# Changing a minibinder against archaeal ribonuclease HII

The target is archaeal ribonuclease HII: MVSKILVGVDEAGRGPIIGPLVMAAAAIREEDLKKLQYLGVKDSKLLSKEAREEMFERLHEILLDFRIELIEPDAVDSALGDPTSNLNWLEAETSARLVSQLNPSIVYVDCPSRNIQAYTDYFKNKLSAGVAEACEIVMEHKADENYPIAAAASILAKVIRDRAIEHLKTEIGEDFGSGYLGDEKTRKFLEKNYEKYPDIFRKSWKPYADLVEDKRQRRLGEF

The starting minibinder is: EKKEKRERRERFVERFKEQAAQSAAKAEKSSSGGSSFNFAYFLYLFLLKLAEKALKKVEEEERQ

Predicted structure:
């Protein structure tokens, strides 16, 4: 009897104004699931950054496979500007592509939409035909709290997003904080640099649009 | 046990290299003009570092 393959899906960086949205899909053999439970992946939200990095390293010994996709700020902006799309559909498409590559028996997805049925239907429509026919889909809110493989995907996404942000800080030479608008360093950096580094910002986020409009108003008033 | 662990790590090294190649192809298409950050190139470098770490662990475990 061949062991079932379980896949978990989650993202990191949906809310920040700076940097990529990271999608992760993690695969494990059902027989190895207890190893994830023992590792304590479901408690990962309580971990320090250093502890999460250590757990990320341990996952390589337990997981069967994984896939990652980084969605750049301009791709996020394009989806929000497309009247036939949105951020949820962009995530569903991306997730379906990663899951199709892993070909699971069961996939556990942390659903970003209030409308679980509509999201599930869209996600399933984007799966490869063989996976769509054969794979059981568990679509739930907070799946990363209830299913160890979804929690593992959450760790992968978060660590990779954090590393991408640190790399970006090195390239720019400034500490712009977390990239979240609740972070004062990020807000100050945005106000000062939104024109200097346009490609790192999600221009569809209101604070960016407001800065562009405020500058337009100031220019009109300079007569 | 040990053989299975080695096979998992070797599979991950191969997977990291495959995803790195895909990211390198994306980076080549998107790296034109300006001072924009290339997230595909970041992923390429990140995956190569993961493959390197995984290979070193295989070597260390063989010495034990």

All structures and binding effects here are computed, so treat them as plausible guesses rather than measurements.

## F12Y and F16Y

The F12Y/F16Y candidate's predicted affinity rises far above that of the starting design. Both changes add a hydroxyl to a ring in the binder's first helix. F12 lies against target H60 and L63 through F66, whereas Y12 settles against L59, H60 and F66. Binder position 16 keeps target F66 and trades H60 for I68.

Tyrosine may suit this partly polar surface, but the binder also moves, and neither change can take the credit alone. Both are carried forward as the baseline.

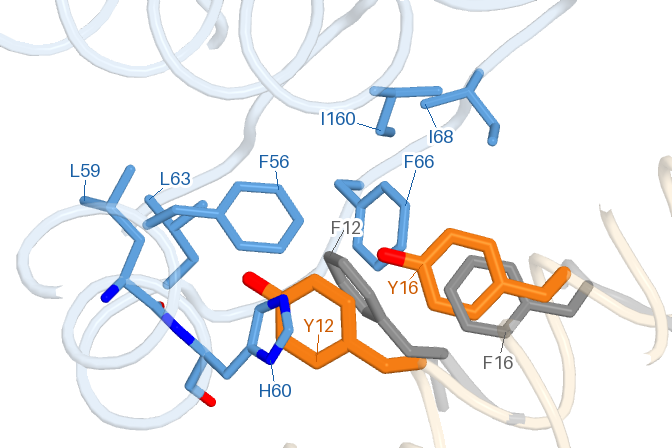
F12Y and F16Y near target L59, H60, F66 and I68, with old side chains gray, new ones orange and target residues blue. Throughout, dashed lines are the polar contacts of just the one model drawn; the text counts only contacts that most of the models share.

## Y12L

Y12L, within the binding region, is predicted to disfavor binding. Leucine keeps target H60 but loses L59 and F66. The binder repositions, and its R11 gives up a hydrogen bond to the backbone of target L64. A branched side chain may fit here less comfortably than a flat ring, and the baseline keeps Y12.

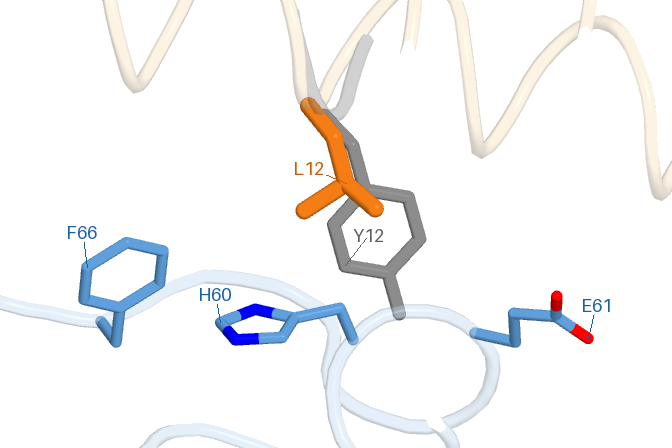
Y12L beside target H60, E61 and F66.

## N38H and A40V

With N38H and A40V, the binder is expected to underperform the baseline badly. Loop residue N38 only grazes target D199, and H38 finds no lasting partner. In the second helix, A40 brushes target E72, while V40 brushes L70.

These faint contacts explain little. The cost may come from the accompanying rearrangement, which breaks the salt bridges from binder K5 and R8 to target E61 and D32. Neither change is kept.

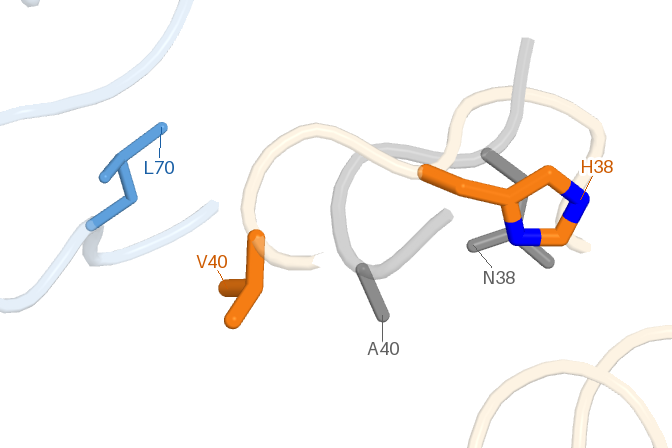
A40V and N38H, with target L70.

## R8V and L43F

Set against the baseline, the R8V/L43F candidate shows far inferior predicted binding. In the first helix, R8 forms a salt bridge with target D32 and hydrogen bonds to the backbone of E61 and I62. Valine's side chain can do neither and merely skims target L64. In the second helix, F43 keeps target L70 and swaps E72 for I160.

The lost polar contacts are a plausible cause, though the larger ring may contribute. Both changes are dropped.

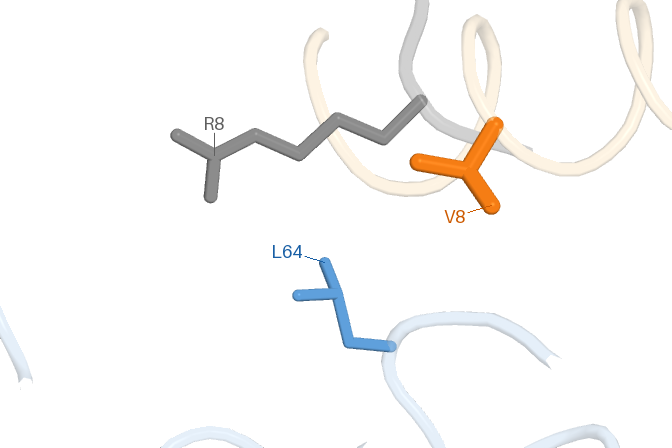
R8V near target L64.

## L45K

The L45K candidate's predicted affinity climbs far above the baseline. L45, in the second helix, has no consistent partner, but lysine reaches target E171 and forms a salt bridge. Binder F37 also meets E171, while binder Y16 and Q19 gain hydrogen bonds to target H60 and the I68 backbone, respectively.

The gain likely comes from giving an idle position a complementary charge. K45 joins the baseline.

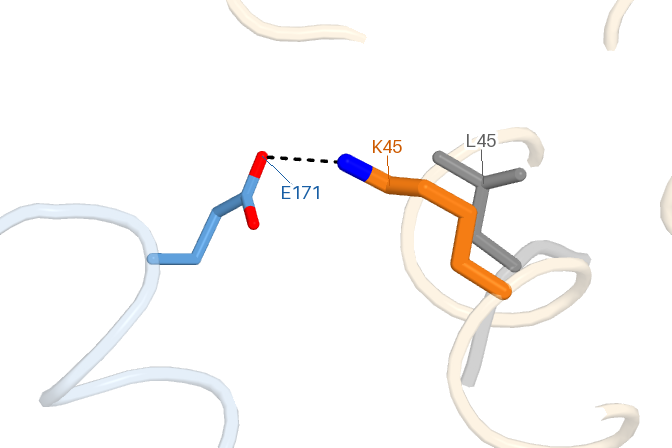
L45K beside target E171.

## R15K and K45M

Together, R15K and K45M are predicted to strongly disfavor binding. In the first helix, K15 preserves the salt bridge to target D65 but loses arginine's close fit against F66 and R67. Uncharged M45 gives up the bridge to target E171, and the binder sits differently. Either loss could matter, and the baseline stands.

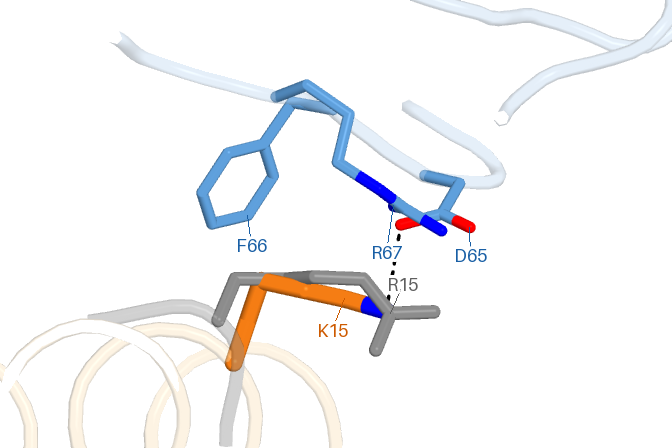
R15K with target D65, F66 and R67.

## R11F

With R11F, the binder is expected to underperform the baseline. Both side chains rest against target D65 from the first helix, but only arginine donates a hydrogen bond to the backbone of target L64. Surface contact alone apparently cannot replace that bond, so R11 stays.

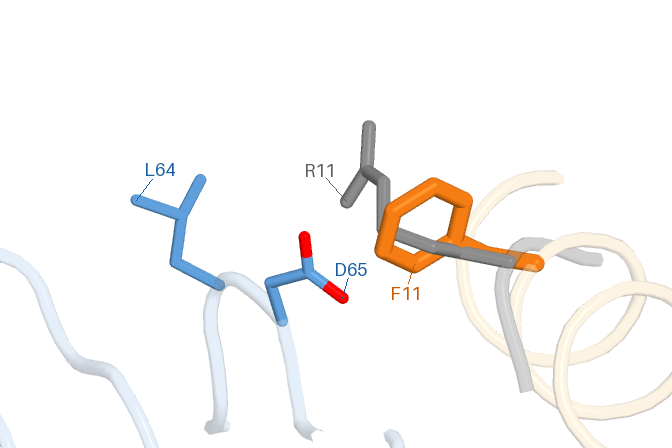
R11F next to target L64 and D65.

## Y12A

Compared with the baseline, the Y12A candidate has superior predicted binding. Alanine loses tyrosine's contact with target L59, including a hydrogen bond to its backbone, yet still touches H60 and F66. Binder Y16, a helical turn away, now also leans against target H60.

A small residue may let that neighboring ring settle. Leucine's poorer result, although obtained before K45 was present, could reflect bulk without tyrosine's contacts. A12 enters the baseline.

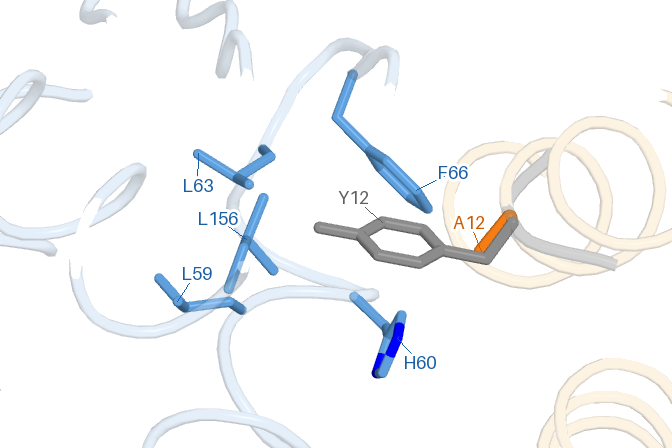
Y12A among target L59, H60, L63 and F66.

## R9L

The R9L candidate's predicted affinity sinks far below the baseline. From the first helix, R9 pairs with target E61, lies along H60 and hydrogen bonds to the backbone of E57 and H60. Leucine holds none of these contacts. The binder is displaced, and its R8 loses the bridge to target D32, suggesting that R9 anchors this end of the helix. R9 is retained.

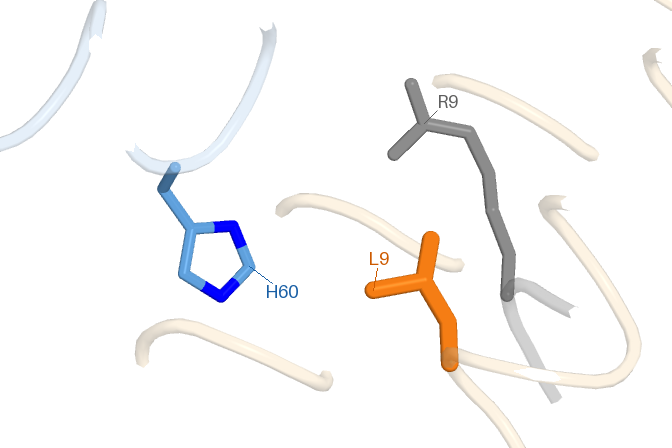
R9L near target H60.

## A40S

A40S has a neutral influence on modelled binding. Serine turns alanine's glancing contact with target E72 into a hydrogen bond, and binder K26 gains a salt bridge to target D74. These interactions may only repay the cost of taking polar groups out of water. The baseline keeps A40.

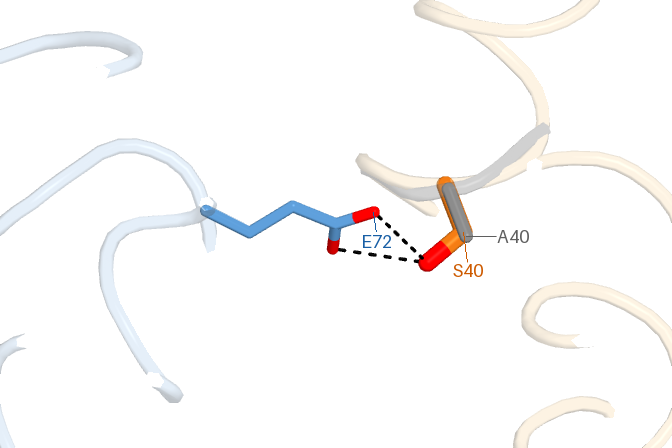
A40S beside target E72.

## Y16M

With Y16M, the binder is predicted to fall well short of the baseline. Tyrosine hydrogen bonds to target H60 and nestles among H60, F66 and I68, while methionine only grazes F66. A flexible chain seems a poor substitute for a broad ring with a polar tip, though this change cannot separate the ring's value from the hydroxyl's. Y16 stays.

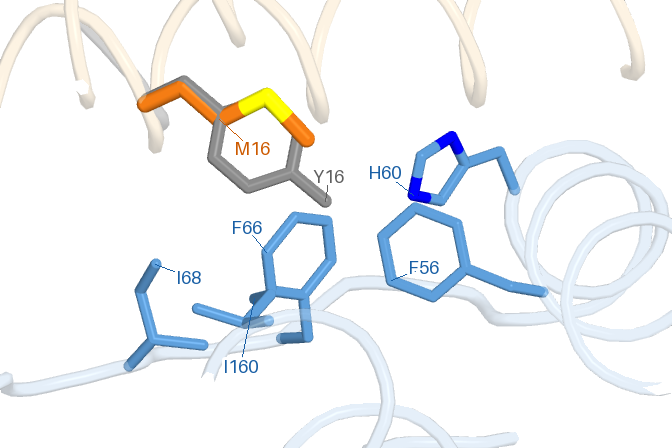
Y16M among target F56, H60, F66, I68 and I160.

## R8D

Set against the baseline, the R8D candidate is far inferior in computed binding. Aspartate pairs with target R29, which arginine would tend to repel, but forfeits the D32 bridge and the backbone bonds to E61 and I62. The binder reorients, and its R9 loses a hydrogen bond to target E57. The new charge pair apparently cannot compensate, so the change is discarded.

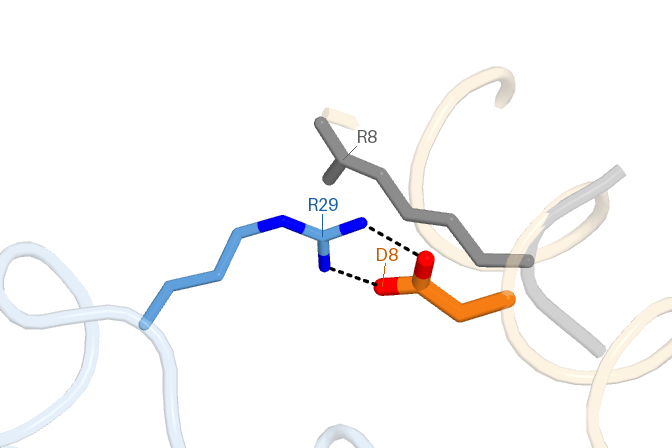
R8D with target R29.

## K49F

The K49F candidate's predicted affinity stays level with the baseline. K49, in the second helix, scarcely reaches target H167, whereas phenylalanine rests against it. The added contact may be too peripheral to matter, and the change is not carried forward.

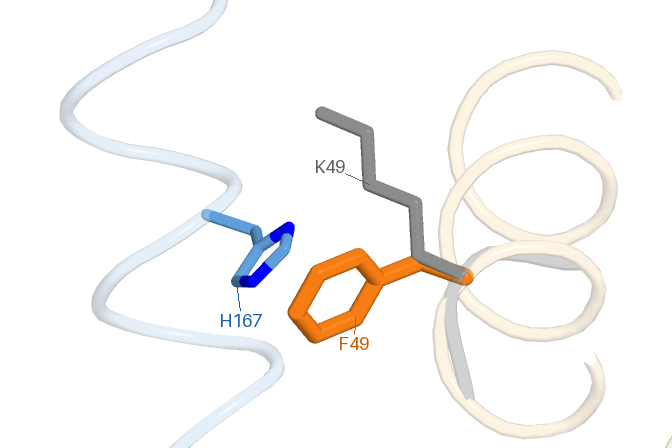
K49F beside target H167.

## R9L and Q19N

R9L combined with Q19N strongly disfavors modelled binding. L9 retains only a faint touch on target H60. Farther along the first helix, the shorter N19 loses glutamine's contact with target I68 and the hydrogen bond to its backbone. The binder again moves. Since R9L is already very costly alone, the effect of Q19N is unclear, and neither is kept.

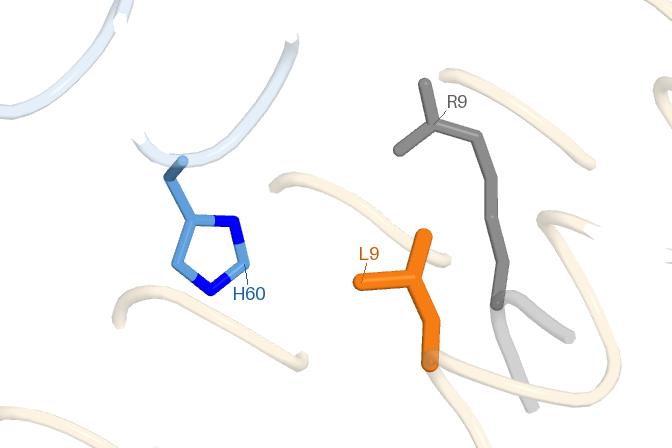
R9L from the R9L/Q19N candidate, with target H60.

## R9L and K57M

With R9L and K57M, the binder is expected to underperform the baseline by a wide margin. Binder position 57, late in the second helix, merely exchanges a slight contact with target E57 for one with target E61. L9 again lacks arginine's polar network, and the displaced binder loses its bridge to target D32. R9L is probably the main cause, and the baseline is unchanged.

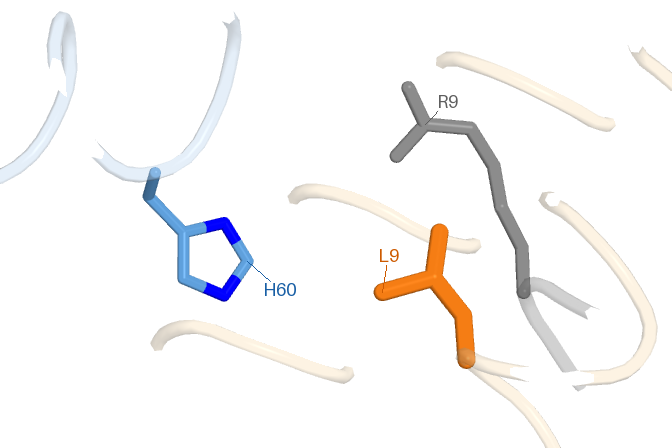
R9L from the R9L/K57M candidate, with target H60.

## E1D and K45L

Next to the baseline, the E1D/K45L candidate shows far inferior predicted binding. Shortening the binder's first residue removes its salt bridge to target K35, and restoring L45 removes the one to target E171. The binder's placement also changes. The earlier gain from L45K alone suggests that losing the lysine matters, though E1D may add to the damage. Both changes are dropped.

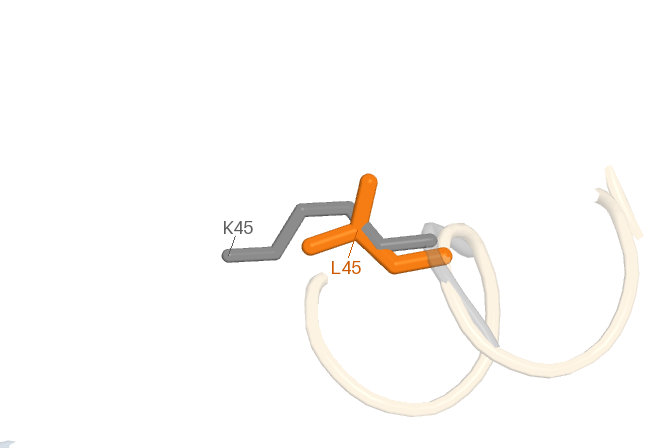
K45L, with no target residue near enough to show.

## R8K

The R8K candidate's predicted affinity remains about level with the baseline. Lysine keeps the salt bridge to target D32 and the hydrogen bond to the I62 backbone. It loses the backbone bond to target E61 but also avoids the like charge of R29. Together with the valine and aspartate candidates, this suggests that length and positive charge are what count here. The baseline retains R8.

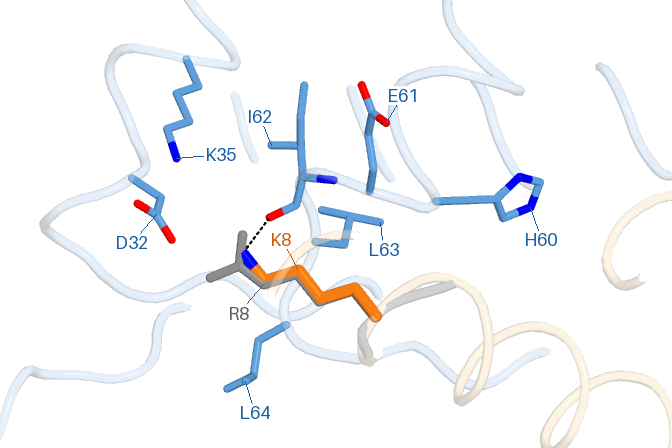
R8K among target D32, K35, E61, I62 and L63.

## R15H

R15H is predicted to disfavor binding. Histidine still touches target R67 and gains hydrogen bonds to Q101 and the I68 backbone, but loses the D65 salt bridge and the F66 contact. As the binder moves, its R8 switches from target D32 to D65. The shorter, mostly neutral side chain seems to support a less favorable arrangement, so R15 stays.

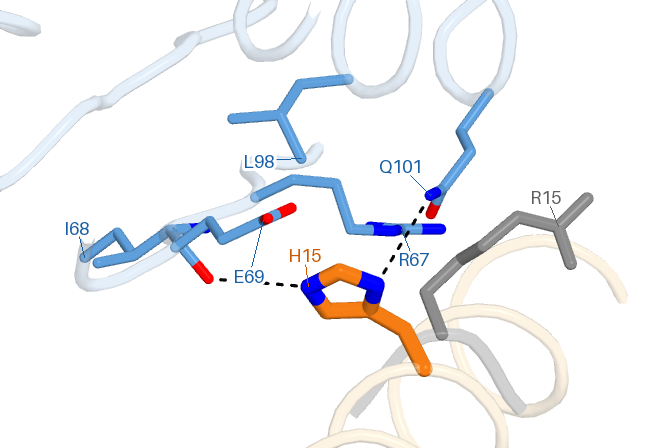
R15H near target R67, I68 and Q101.

## What this target wants from a binder

The best design overall carries F12A, F16Y and L45K, and is predicted to bind far better than the start: EKKEKRERRERAVERYKEQAAQSAAKAEKSSSGGSSFNFAYFLYKFLLKLAEKALKKVEEEERQ

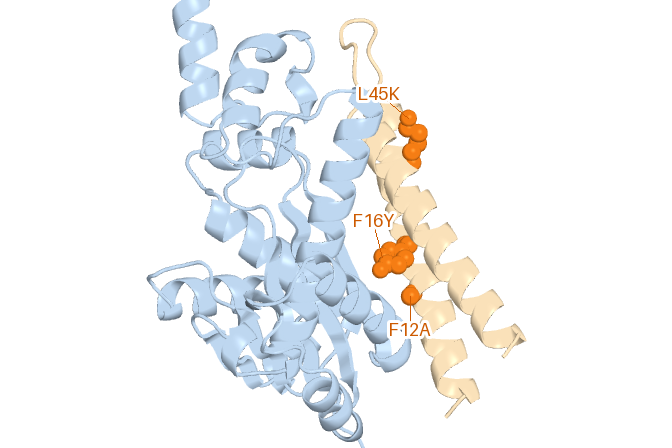
The final complex, with the target pale blue, the binder pale orange and the side chains of F12A, F16Y and L45K as orange spheres.

The final interface is confidently modelled. Along the binder's first helix, the predictions favor long, positive side chains that reach acidic residues and exposed backbone. That means arginine or lysine at position 8 for target D32, and arginine at 9, 11 and 15 for target E61, the L64 backbone and D65, respectively. They also favor a small alanine at 12 beside tyrosine at 16, whose ring covers target H60, F66 and I68.

On the second helix, the predictions favor lysine at 45, opposite target E171. Binder F37 in the loop and F39, F42, L43, F46 and L50 in the helix cover a largely nonpolar target surface that includes L70, P73, I160, L168 and I200, although none is changed on its own.

The predictions argue against hydrophobic replacements for the positive anchors, an acid at binder position 8, leucine at 12 and methionine at 16. Extra contacts from binder S40 or F49 bring no clear predicted gain, so judge a new contact together with what happens across the rest of the interface.